The target is a DUF306 domain-containing protein from Aeromonadaceae.

Target sequence: MSFLQIELTQGNINQGHFYLQDCHHFFPAACLGGKNKSLAGVSVSVMFDGTGESVETDIDATKRLFRGARGQSKRFLSFFNCKAGDTIYIQQDVSGNYRVSTRKPQ

Starting antibody Fv, numbered sequentially along each chain: VH: EVQLVESGGGLVQPGGSLRLSCAASGFTIFKSDMHWVRQAPGKGLEWVAYIKASADLIDYADSVKGRFTISADTSKNTAYLQMNSLRAEDTAVYYCAREEVDRSRKLPFGAAYWGQGTLVTVSS VL: DIQMTQSPSSLSASVGDRVTITCRASQDVNKYLAWYQQKPGKAPKLLIYSASNLQSGVPSRFSGSGSGTDFTLTISSLQPEDFATYYCQQIMGVVYTFGQGTKVEIK

Here is the predicted structure of the unmutated complex.
């Protein structure tokens, strides 16, 4: 099953977000947007485990972030009390929707 | 109508350089996912390079990294492939292609539009 | 790097035959797989996108199935114009990887 694995840094924890390393190899090209909202790509659905929050957003490929998910990402990390060195996972289901979790996909 | 027209192919000696052009009409290259794909005589398709200018994204096949440079000139609506340090194995028809998306299903089409190709021959 | 392996590399068939071509990815590509038809001297033509969706203008005798690593292109009743080479391609992310091709020849 295809997934993206992210090892959290202390900077990620301090700032309450995580970066989508290698995003151009994992997400469809159409979903990769430019530096501002006027250059946004096609939105995808992202679900955060634990908090149960969802967001519809593209990927800001210049910053390697889910463009509209800063709050959701911060609450996700806080919910699981994530620390530097912890690993989080992003998995795509067969419908093309994404899930952010702390458990390695099967 | 969407059209892609490649040009700039020809005969070149090993170690030489060529610049290929892909002139686009019917859409704006700046926001598009553009690819170069090549096909050696009698062989299969090989992906070469990708650019999405609006996202500052570029990527290359391992076989051409460090030798080829993809770029786009948005004022001319044209993509380019600068090919340096050419080798015999770079001999191929070079196609430019545009990826399309099914916006209703949010699914990529792959390369929905292709140019006619331009032949590059690298020979002594 | 994702590798794409097609089977068979070539086949001979008669008009009216059911033809099946398979494509295997070296890792999970979800449904992000396209199929192309190419005739000599021409650019490839997109047939199927995202595993199973028929491109506009492609005859309904063409179909695709699969997800993950194993994919199939089927031509339900081969027609004279279907003699060509067929390629699969993963379209996950920006890097394209093509299979080596399957040449379909008239028997």
């Amino acid at each position: 099953m295809s997934f993206l694995q992210i090892e959290l840094t202390q900077g990620n924890i301090n700032q309450g977000h995580f970066y989508l390393q290698d995003c151009h190899h994992f997400f469809p090209a159409a979903c990769l947007g430019g530096k501002n909202k006027s250059l946004a790509g096609v939105s995808v659905s992202v679900m955060f485990d634990g908090t149960g929050e969802s967001v519809e957003t593209d990927i800001d490929a210049t910053k390697r972030l889910f463009r509209g998910a800063r709050g959701q990402s911060k609450r996700f990390l806080s919910f699981f009390n994530c620390k530097a060195g912890d690993t989080i996972y992003i998995q795509q289901d067969v419908s093309g929707n994404y899930r952010v979790s702390t458990r390695k996909p099967q | 109508e969407v059209q892609l027209v490649e040009s700039g192919g020809g005969l070149v000696q090993p170690g030489g350089s060529l610049r290929l052009s892909c002139a686009a009409s019917g859409f704006t290259i700046f926001k598009s996912d553009m690819h170069w794909v090549r096909q050696a005589p009698g062989k299969g398709l090989e992906w070469v390079a990708y650019i999405k200018a609006s996202a500052d994204l570029i990527d290359y096949a391992d076989s051409v990294k460090g030798r080829f440079t993809i770029s786009a000139d948005t004022s001319k609506n044209t993509a380019y492939l600068q090919m340096n340090s050419l080798r015999a194995e770079d001999t191929a028809v070079y196609y430019c292609a545009r990826e399309e998306v099914d916006r209703s299903r949010k699914l990529p089409f792959g390369a929905a539009y292709w140019g006619q190709g331009t032949l590059v021959t690298v020979s002594s | 790097d994702i590798q794409m392996t097609q089977s068979p590399s070539s086949l001979s068939a008669s008009v009216g035959d059911r033809v099946t071509i398979t494509c295997r990815a070296s890792q999970d590509v979800n449904k992000y797989l396209a199929w192309y038809q190419q005739k000599p001297g021409k650019a490839p033509k997109l047939l199927i996108y995202s595993a199973s969706n028929l491109q506009s203008g492609v005859p309904s005798r063409f179909s695709g199935s699969g997800s993950g690593t194993d994919f199939t292109l089927t031509i339900s009743s081969l027609q004279p114009e279907d003699f060509a080479t067929y390629y699969c391609q993963q379209i996950m992310g920006v890097v394209y990887t093509f299979g080596q091709g399957t040449k379909v020849e008239i028997k």

The structures and binding outcomes here are all predictions, with no experimental measurements behind them.

Q: Does light-chain G93E+V94M help or hurt?

A: It is predicted to hurt. In CDR-L3, G93 and V94 form backbone hydrogen bonds with target F27 and H24, respectively. Both bonds disappear: E93 rests against target H25, and M94 only grazes the surface. Larger side chains may keep the backbones apart, though either substitution could be responsible.

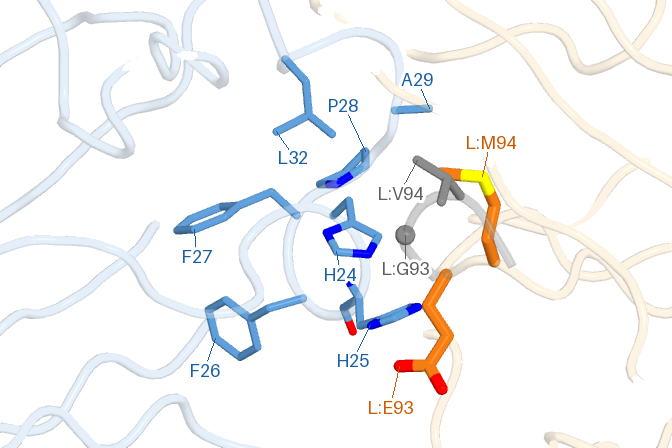
Light-chain G93E+V94M near target H24, H25 and F27, with old side chains gray, new ones orange and target residues blue. The close-ups each come from a single predicted structure, whose polar contacts are dashed; only those that persist from model to model count as bonds in the text.

Q: What happens to binding when the binder carries light-chain Y32F+G93P?

A: Predicted binding deteriorates. In CDR-L1, F32 lacks the hydroxyl for hydrogen bonding to target Q92 and also leaves target P28. P93, which has no backbone NH, touches target H25 but loses the bond to F27. New contacts from light-chain M92 to target F27 and P28 apparently cannot compensate.

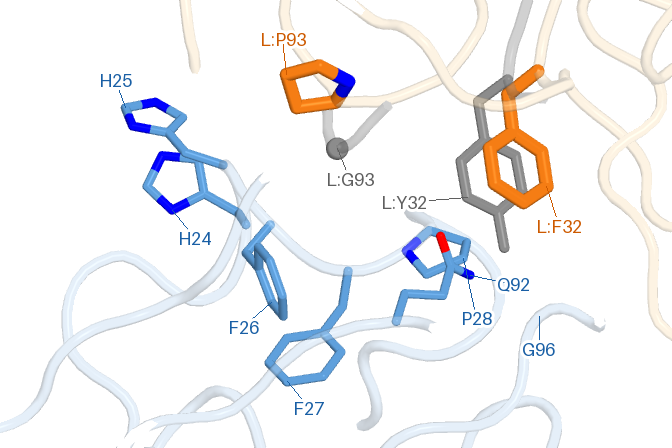
Light-chain Y32F+G93P near target F27, P28 and Q92.

Q: Is binding impaired by light-chain V95P?

A: Yes, in the prediction. V95 only brushes target H25, and P95 makes no lasting contact. Its neighbors shift, however: light-chain M92 loses target F26, and light-chain V94 trades target A29 for H25. Proline probably distorts CDR-L3.

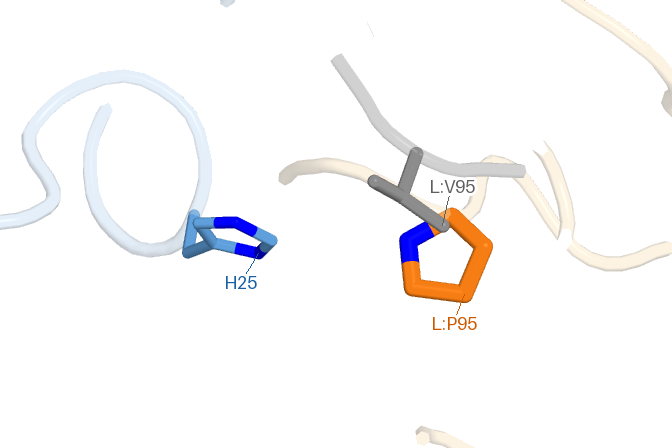
Light-chain V95P beside target H25.

Q: Is the light-chain N30P variant better, worse or the same as the best design so far?

A: It is predicted to be better, and it is carried forward. In CDR-L1, N30 hydrogen bonds to target Q92 and the backbone of D93, whereas P30 simply lies against Q92. The contacts alone do not explain the gain. Proline may hold this loop in a shape that suits the target.

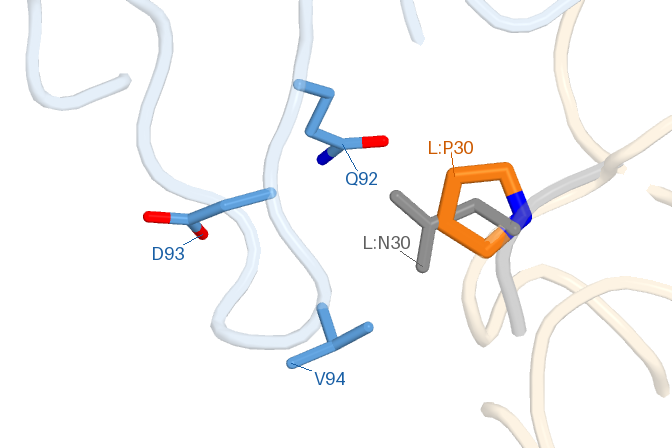
Light-chain N30P with target Q92, D93 and V94.

Q: Which tag fits heavy-chain D33E: better, worse or tie?

A: Worse, by a large predicted margin. In CDR-H1, D33 sits against target A29, and E33 reaches A30 as well. The added contact evidently does not help, perhaps because a longer side chain crowds these small, nonpolar helix residues.

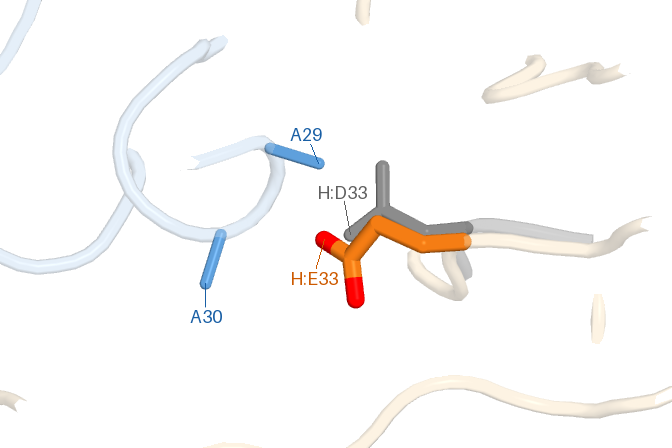
Heavy-chain D33E against target A29 and A30.

Q: True or false: light-chain Y32W+V95L would cost the binder some binding.

A: True, binding is predicted to weaken. In the best design so far, Y32 touches target P28 and hydrogen bonds to Q92 and Y98. W32 keeps Q92 and reaches G96, but gives up P28 and Y98. L95 loses valine's faint contact with target H25. The bulkier ring may fit poorly, but its effect cannot be separated from the leucine's.

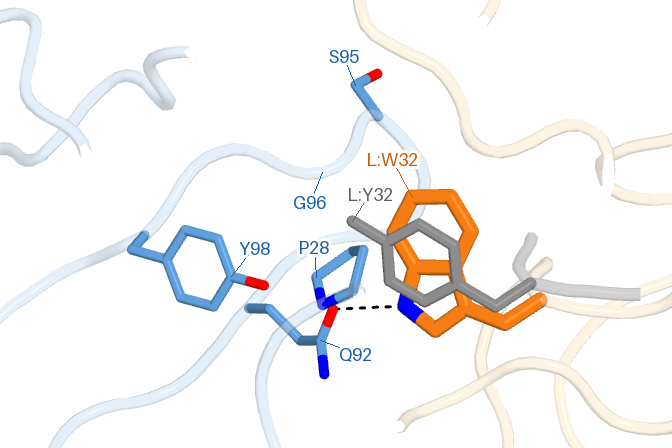
Light-chain Y32W among target P28, Q92, G96 and Y98.

Q: Does light-chain Q27R help or hurt?

A: Neither, by prediction, and it is not kept. The hydrogen bond from Q27 to the backbone of target M1 is lost, and R27 only skims S2. Meanwhile, the backbone of light-chain D28 gains a bond to target S2. Contacts with the target's N-terminus seem easily exchanged.

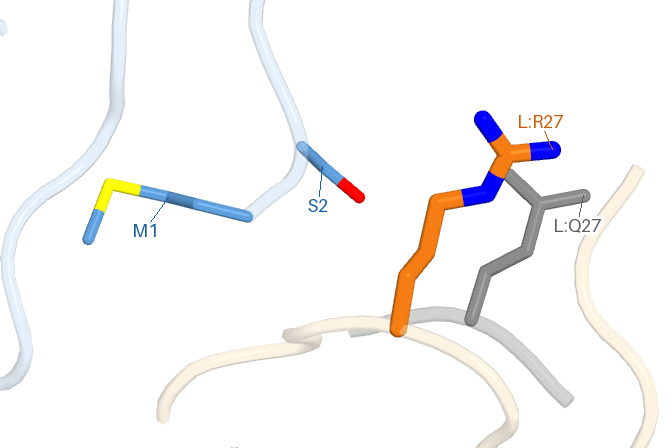
Light-chain Q27R near target M1 and S2.

Q: What happens to binding with heavy-chain E99V + light-chain D28H?

A: It is expected to deteriorate. In CDR-H3, E99 lightly touches target A29 and A30, while V99 has no stable contact. Light-chain position 28 moves from target S2 to V94 and bonds to the backbone of D93, and light-chain Y32 loses target Q92. Either that rearrangement or the loss of the glutamate could account for the decline.

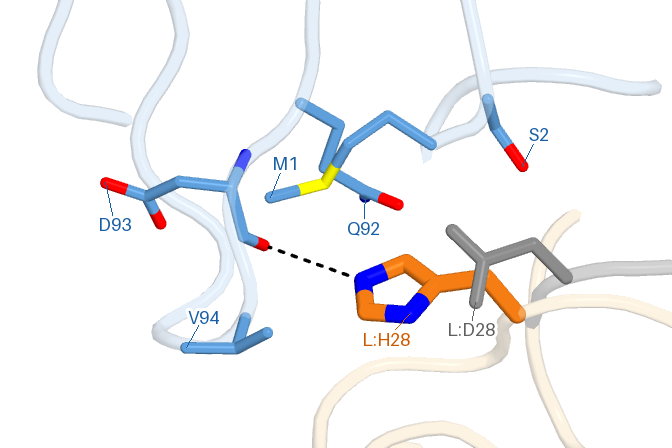
Light-chain D28H with target S2, D93 and V94.

Q: Is binding impaired by heavy-chain D33Y + light-chain D28L?

A: Yes, severely in the prediction, and the binder shifts on the target. Y33 hydrogen bonds to the backbone of target A29, but heavy-chain K52 loses its own bond there and heavy-chain D59 loses its bond to target H25. L28 leaves target S2 for V94. Together with D33E, this suggests little room at heavy-chain 33, although L28 may contribute.

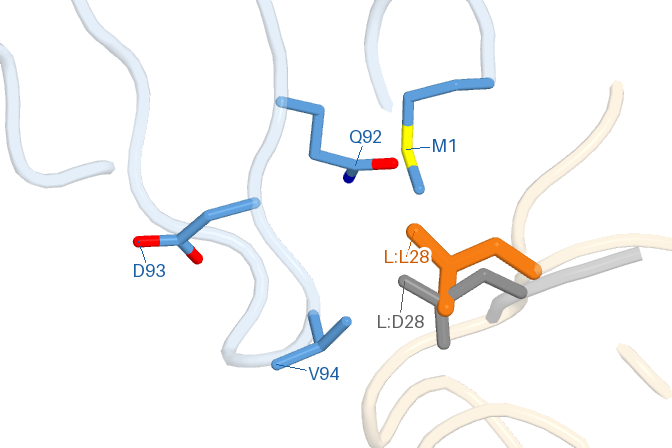
Light-chain D28L near target M1 and V94, with the old binder laid onto the new pose.

Q: Is heavy-chain P108I better, worse or the same as the best design so far?

A: Better in predicted binding, so it joins light-chain N30P. In CDR-H3, P108 contacts target P28, and I108 covers both P28 and A30. The longer hydrocarbon side chain probably fills this nonpolar patch more fully. Heavy-chain R103 and light-chain D28 also gain hydrogen bonds to the backbones of target A40 and M1, respectively.

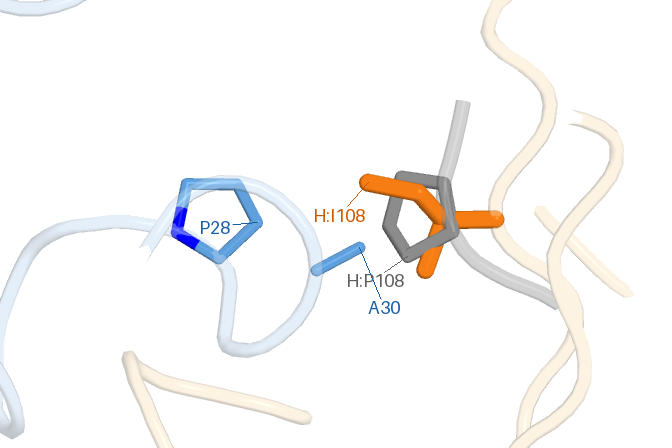
Heavy-chain P108I against target P28 and A30.

Q: How would you tag heavy-chain I108L + light-chain V94T: better, worse or tie?

A: Better, according to the prediction, and both substitutions are kept. L108 retains target P28 and A30 and extends to V42. T94, close to valine in size, preserves the backbone pairing with target H24 and the contact with A29, while its hydroxyl adds a bond to the H24 backbone. Both changes look favorable, but neither is tested alone.

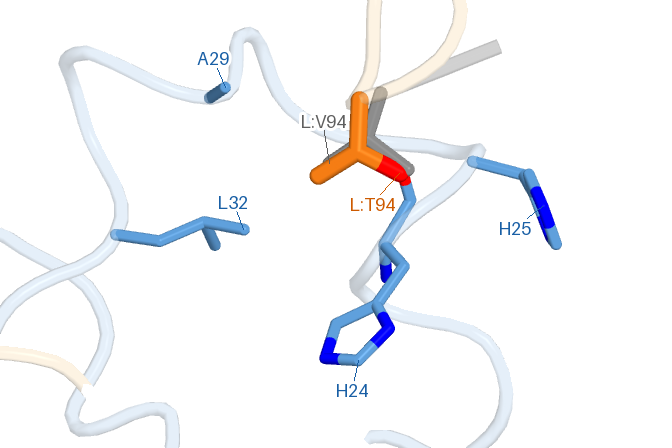
Light-chain V94T beside target H24 and A29.

Q: True or false: light-chain D28E would cost the binder some binding.

A: False; predicted binding is retained, and D28 stays. E28 still touches target M1 but loses the hydrogen bond to its backbone. Other changes seem to balance: heavy-chain D59 bonds to target H25, for instance, while heavy-chain L108 loses target A30. Either acidic residue appears acceptable here.

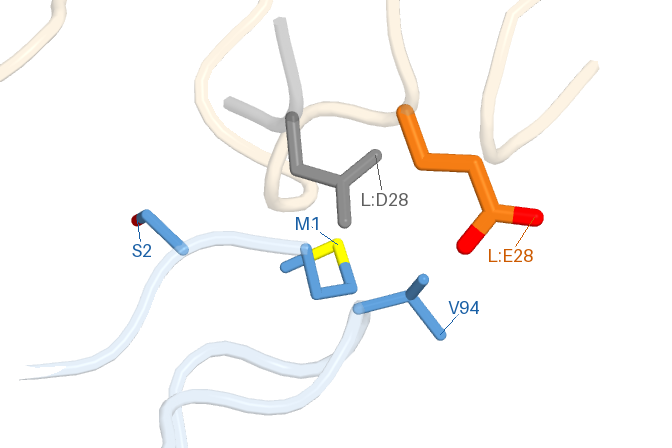
Light-chain D28E near target M1 and S2.

Q: Does light-chain K31Y help or hurt?

A: It is predicted to hurt. K31 only grazes target V94, while Y31 settles against S95. However, light-chain Y32 loses target G96 and light-chain M92 loses target Q92. The new ring may gain its contact by displacing more useful ones.

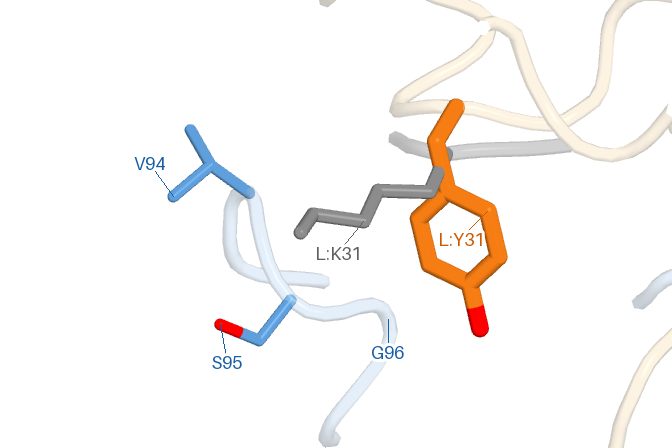
Light-chain K31Y with target V94, S95 and G96.

Q: What happens to binding when the binder carries heavy-chain Y50N+R103K?

A: Predicted binding falls sharply. In CDR-H2, the Y50 ring lies against target A29, which the smaller N50 hardly reaches. R103 hydrogen bonds to the backbones of target A40 and G41; K103 keeps A40 and touches V42, but loses G41. Both aromatic cover and arginine's broad bonding group may matter.

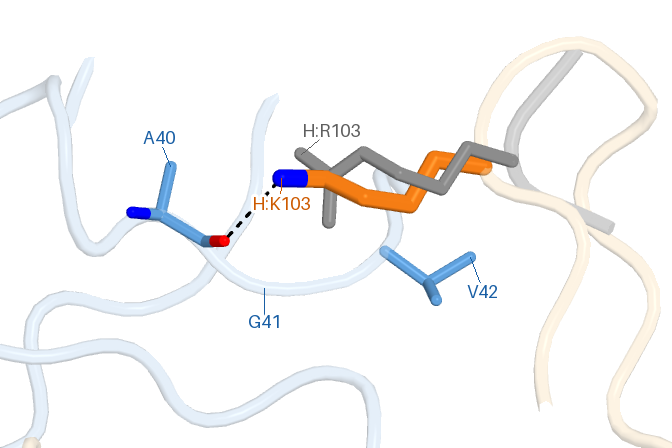
Heavy-chain R103K beside target A40, G41 and V42.

Q: Is binding impaired by heavy-chain K52D?

A: Yes, predicted binding is far worse, and the binder can no longer be placed reliably on the target. K52 in CDR-H2 hydrogen bonds to the backbones of target A29 and L32, around the end of a short helix. Exposed carbonyl oxygens suit lysine's positive tip, whereas a short, negative aspartate cannot donate those bonds and is probably repelled.

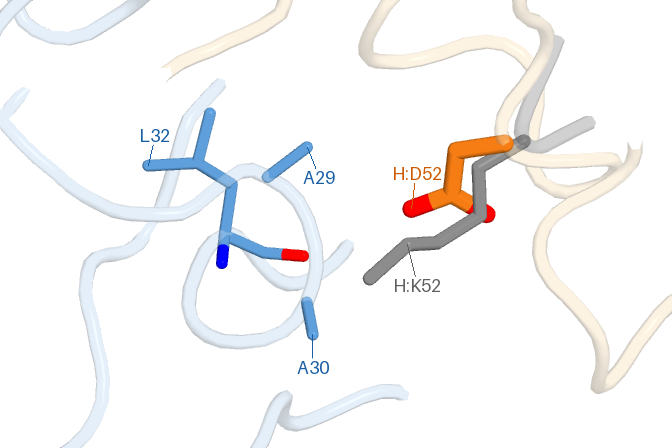
Heavy-chain K52D near target A29 and L32, with the variant laid onto the earlier design's pose.

Q: Is heavy-chain S54D + light-chain Y32T better, worse or the same as the best design so far?

A: Much worse in the prediction, with no dependable binding arrangement. S54 lightly touches target G34 and L39, where a charge may be unwelcome. T32 removes the ring that lies against target P28 and G96. These explanations rest on the old contacts alone, and either substitution could dominate.

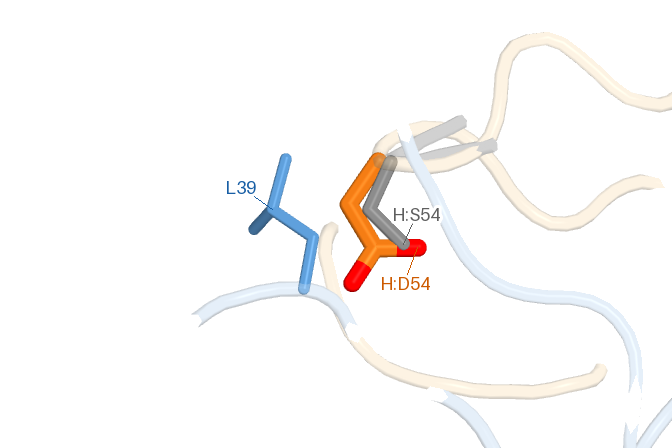
Heavy-chain S54D near target L39, with the variant laid onto the earlier design's pose.

Q: Which tag fits heavy-chain D59G+R103P: better, worse or tie?

A: Worse, with a large predicted drop. G59 gives up a faint contact with target H25, and P103 cannot make arginine's bonds to the target A40 and G41 backbones. Heavy-chain V101 and K106 also lose their contacts with target V42 and S43, respectively. Proline may reshape CDR-H3, though the glycine could share the blame.

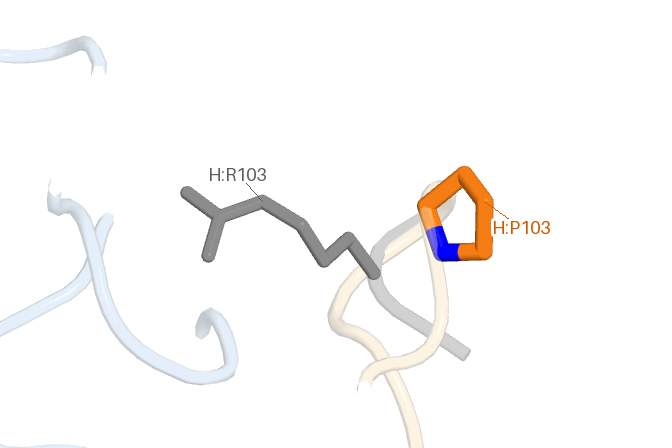
Heavy-chain R103P, with the old binder laid onto the new pose and no target residue close enough to draw.

Q: Which design is best overall?

A: The one carrying heavy-chain P108L and light-chain N30P+V94T. It is predicted to bind far better than the starting antibody, with a confidently modelled interface.

Final sequence: VH: EVQLVESGGGLVQPGGSLRLSCAASGFTIFKSDMHWVRQAPGKGLEWVAYIKASADLIDYADSVKGRFTISADTSKNTAYLQMNSLRAEDTAVYYCAREEVDRSRKLLFGAAYWGQGTLVTVSS VL: DIQMTQSPSSLSASVGDRVTITCRASQDVPKYLAWYQQKPGKAPKLLIYSASNLQSGVPSRFSGSGSGTDFTLTISSLQPEDFATYYCQQIMGTVYTFGQGTKVEIK

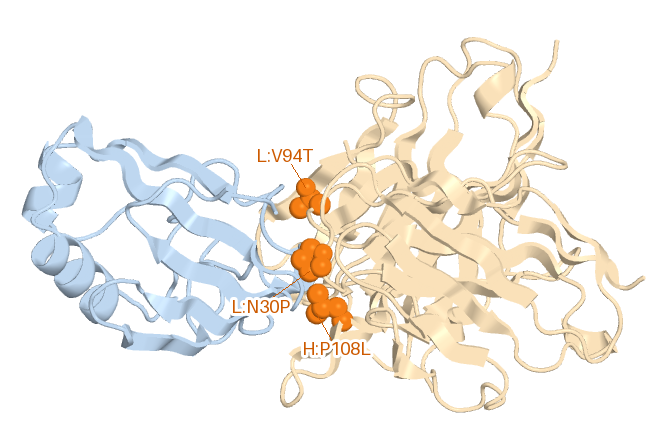
The final complex, with the target pale blue, the binder pale orange and side chains that differ from the start as orange spheres.

Q: What does this target want from a binder?

A: The predictions favor hydrogen bonds to its exposed backbone, combined with well-fitted nonpolar contacts. On the heavy chain, that means lysine at 52 for the target A29 and L32 backbones, and probably arginine at 103 for A40 and G41. An aliphatic residue at 108, leucine in the best design, covers target P28, A30 and V42. Heavy-chain Y50 lies against target A29, and position 33 seems best left as the short aspartate. Heavy-chain L57, against target H24, L32 and A61, and K106, in a salt bridge with target E56, complete this side but are untested.

On the light chain, the predictions favor proline at 30 and tyrosine at 32, facing the target's Q92 to G96 region and P28. In CDR-L3, M92 meets target F26 to P28, while glycine at 93 and a compact residue at 94, preferably threonine, let the backbone pair with target F27 and H24. Light-chain 27 tolerates arginine and 28 tolerates glutamate, without predicted gain.

The predictions argue against a negative charge at heavy-chain 52, extra bulk at heavy-chain 33 or light-chain 31, and proline at light-chain 95. Larger residues at light-chain 93 and 94, replacements for light-chain Y32 or heavy-chain Y50 and R103, and aspartate at heavy-chain 54 also look unfavorable, though that evidence comes only from paired substitutions.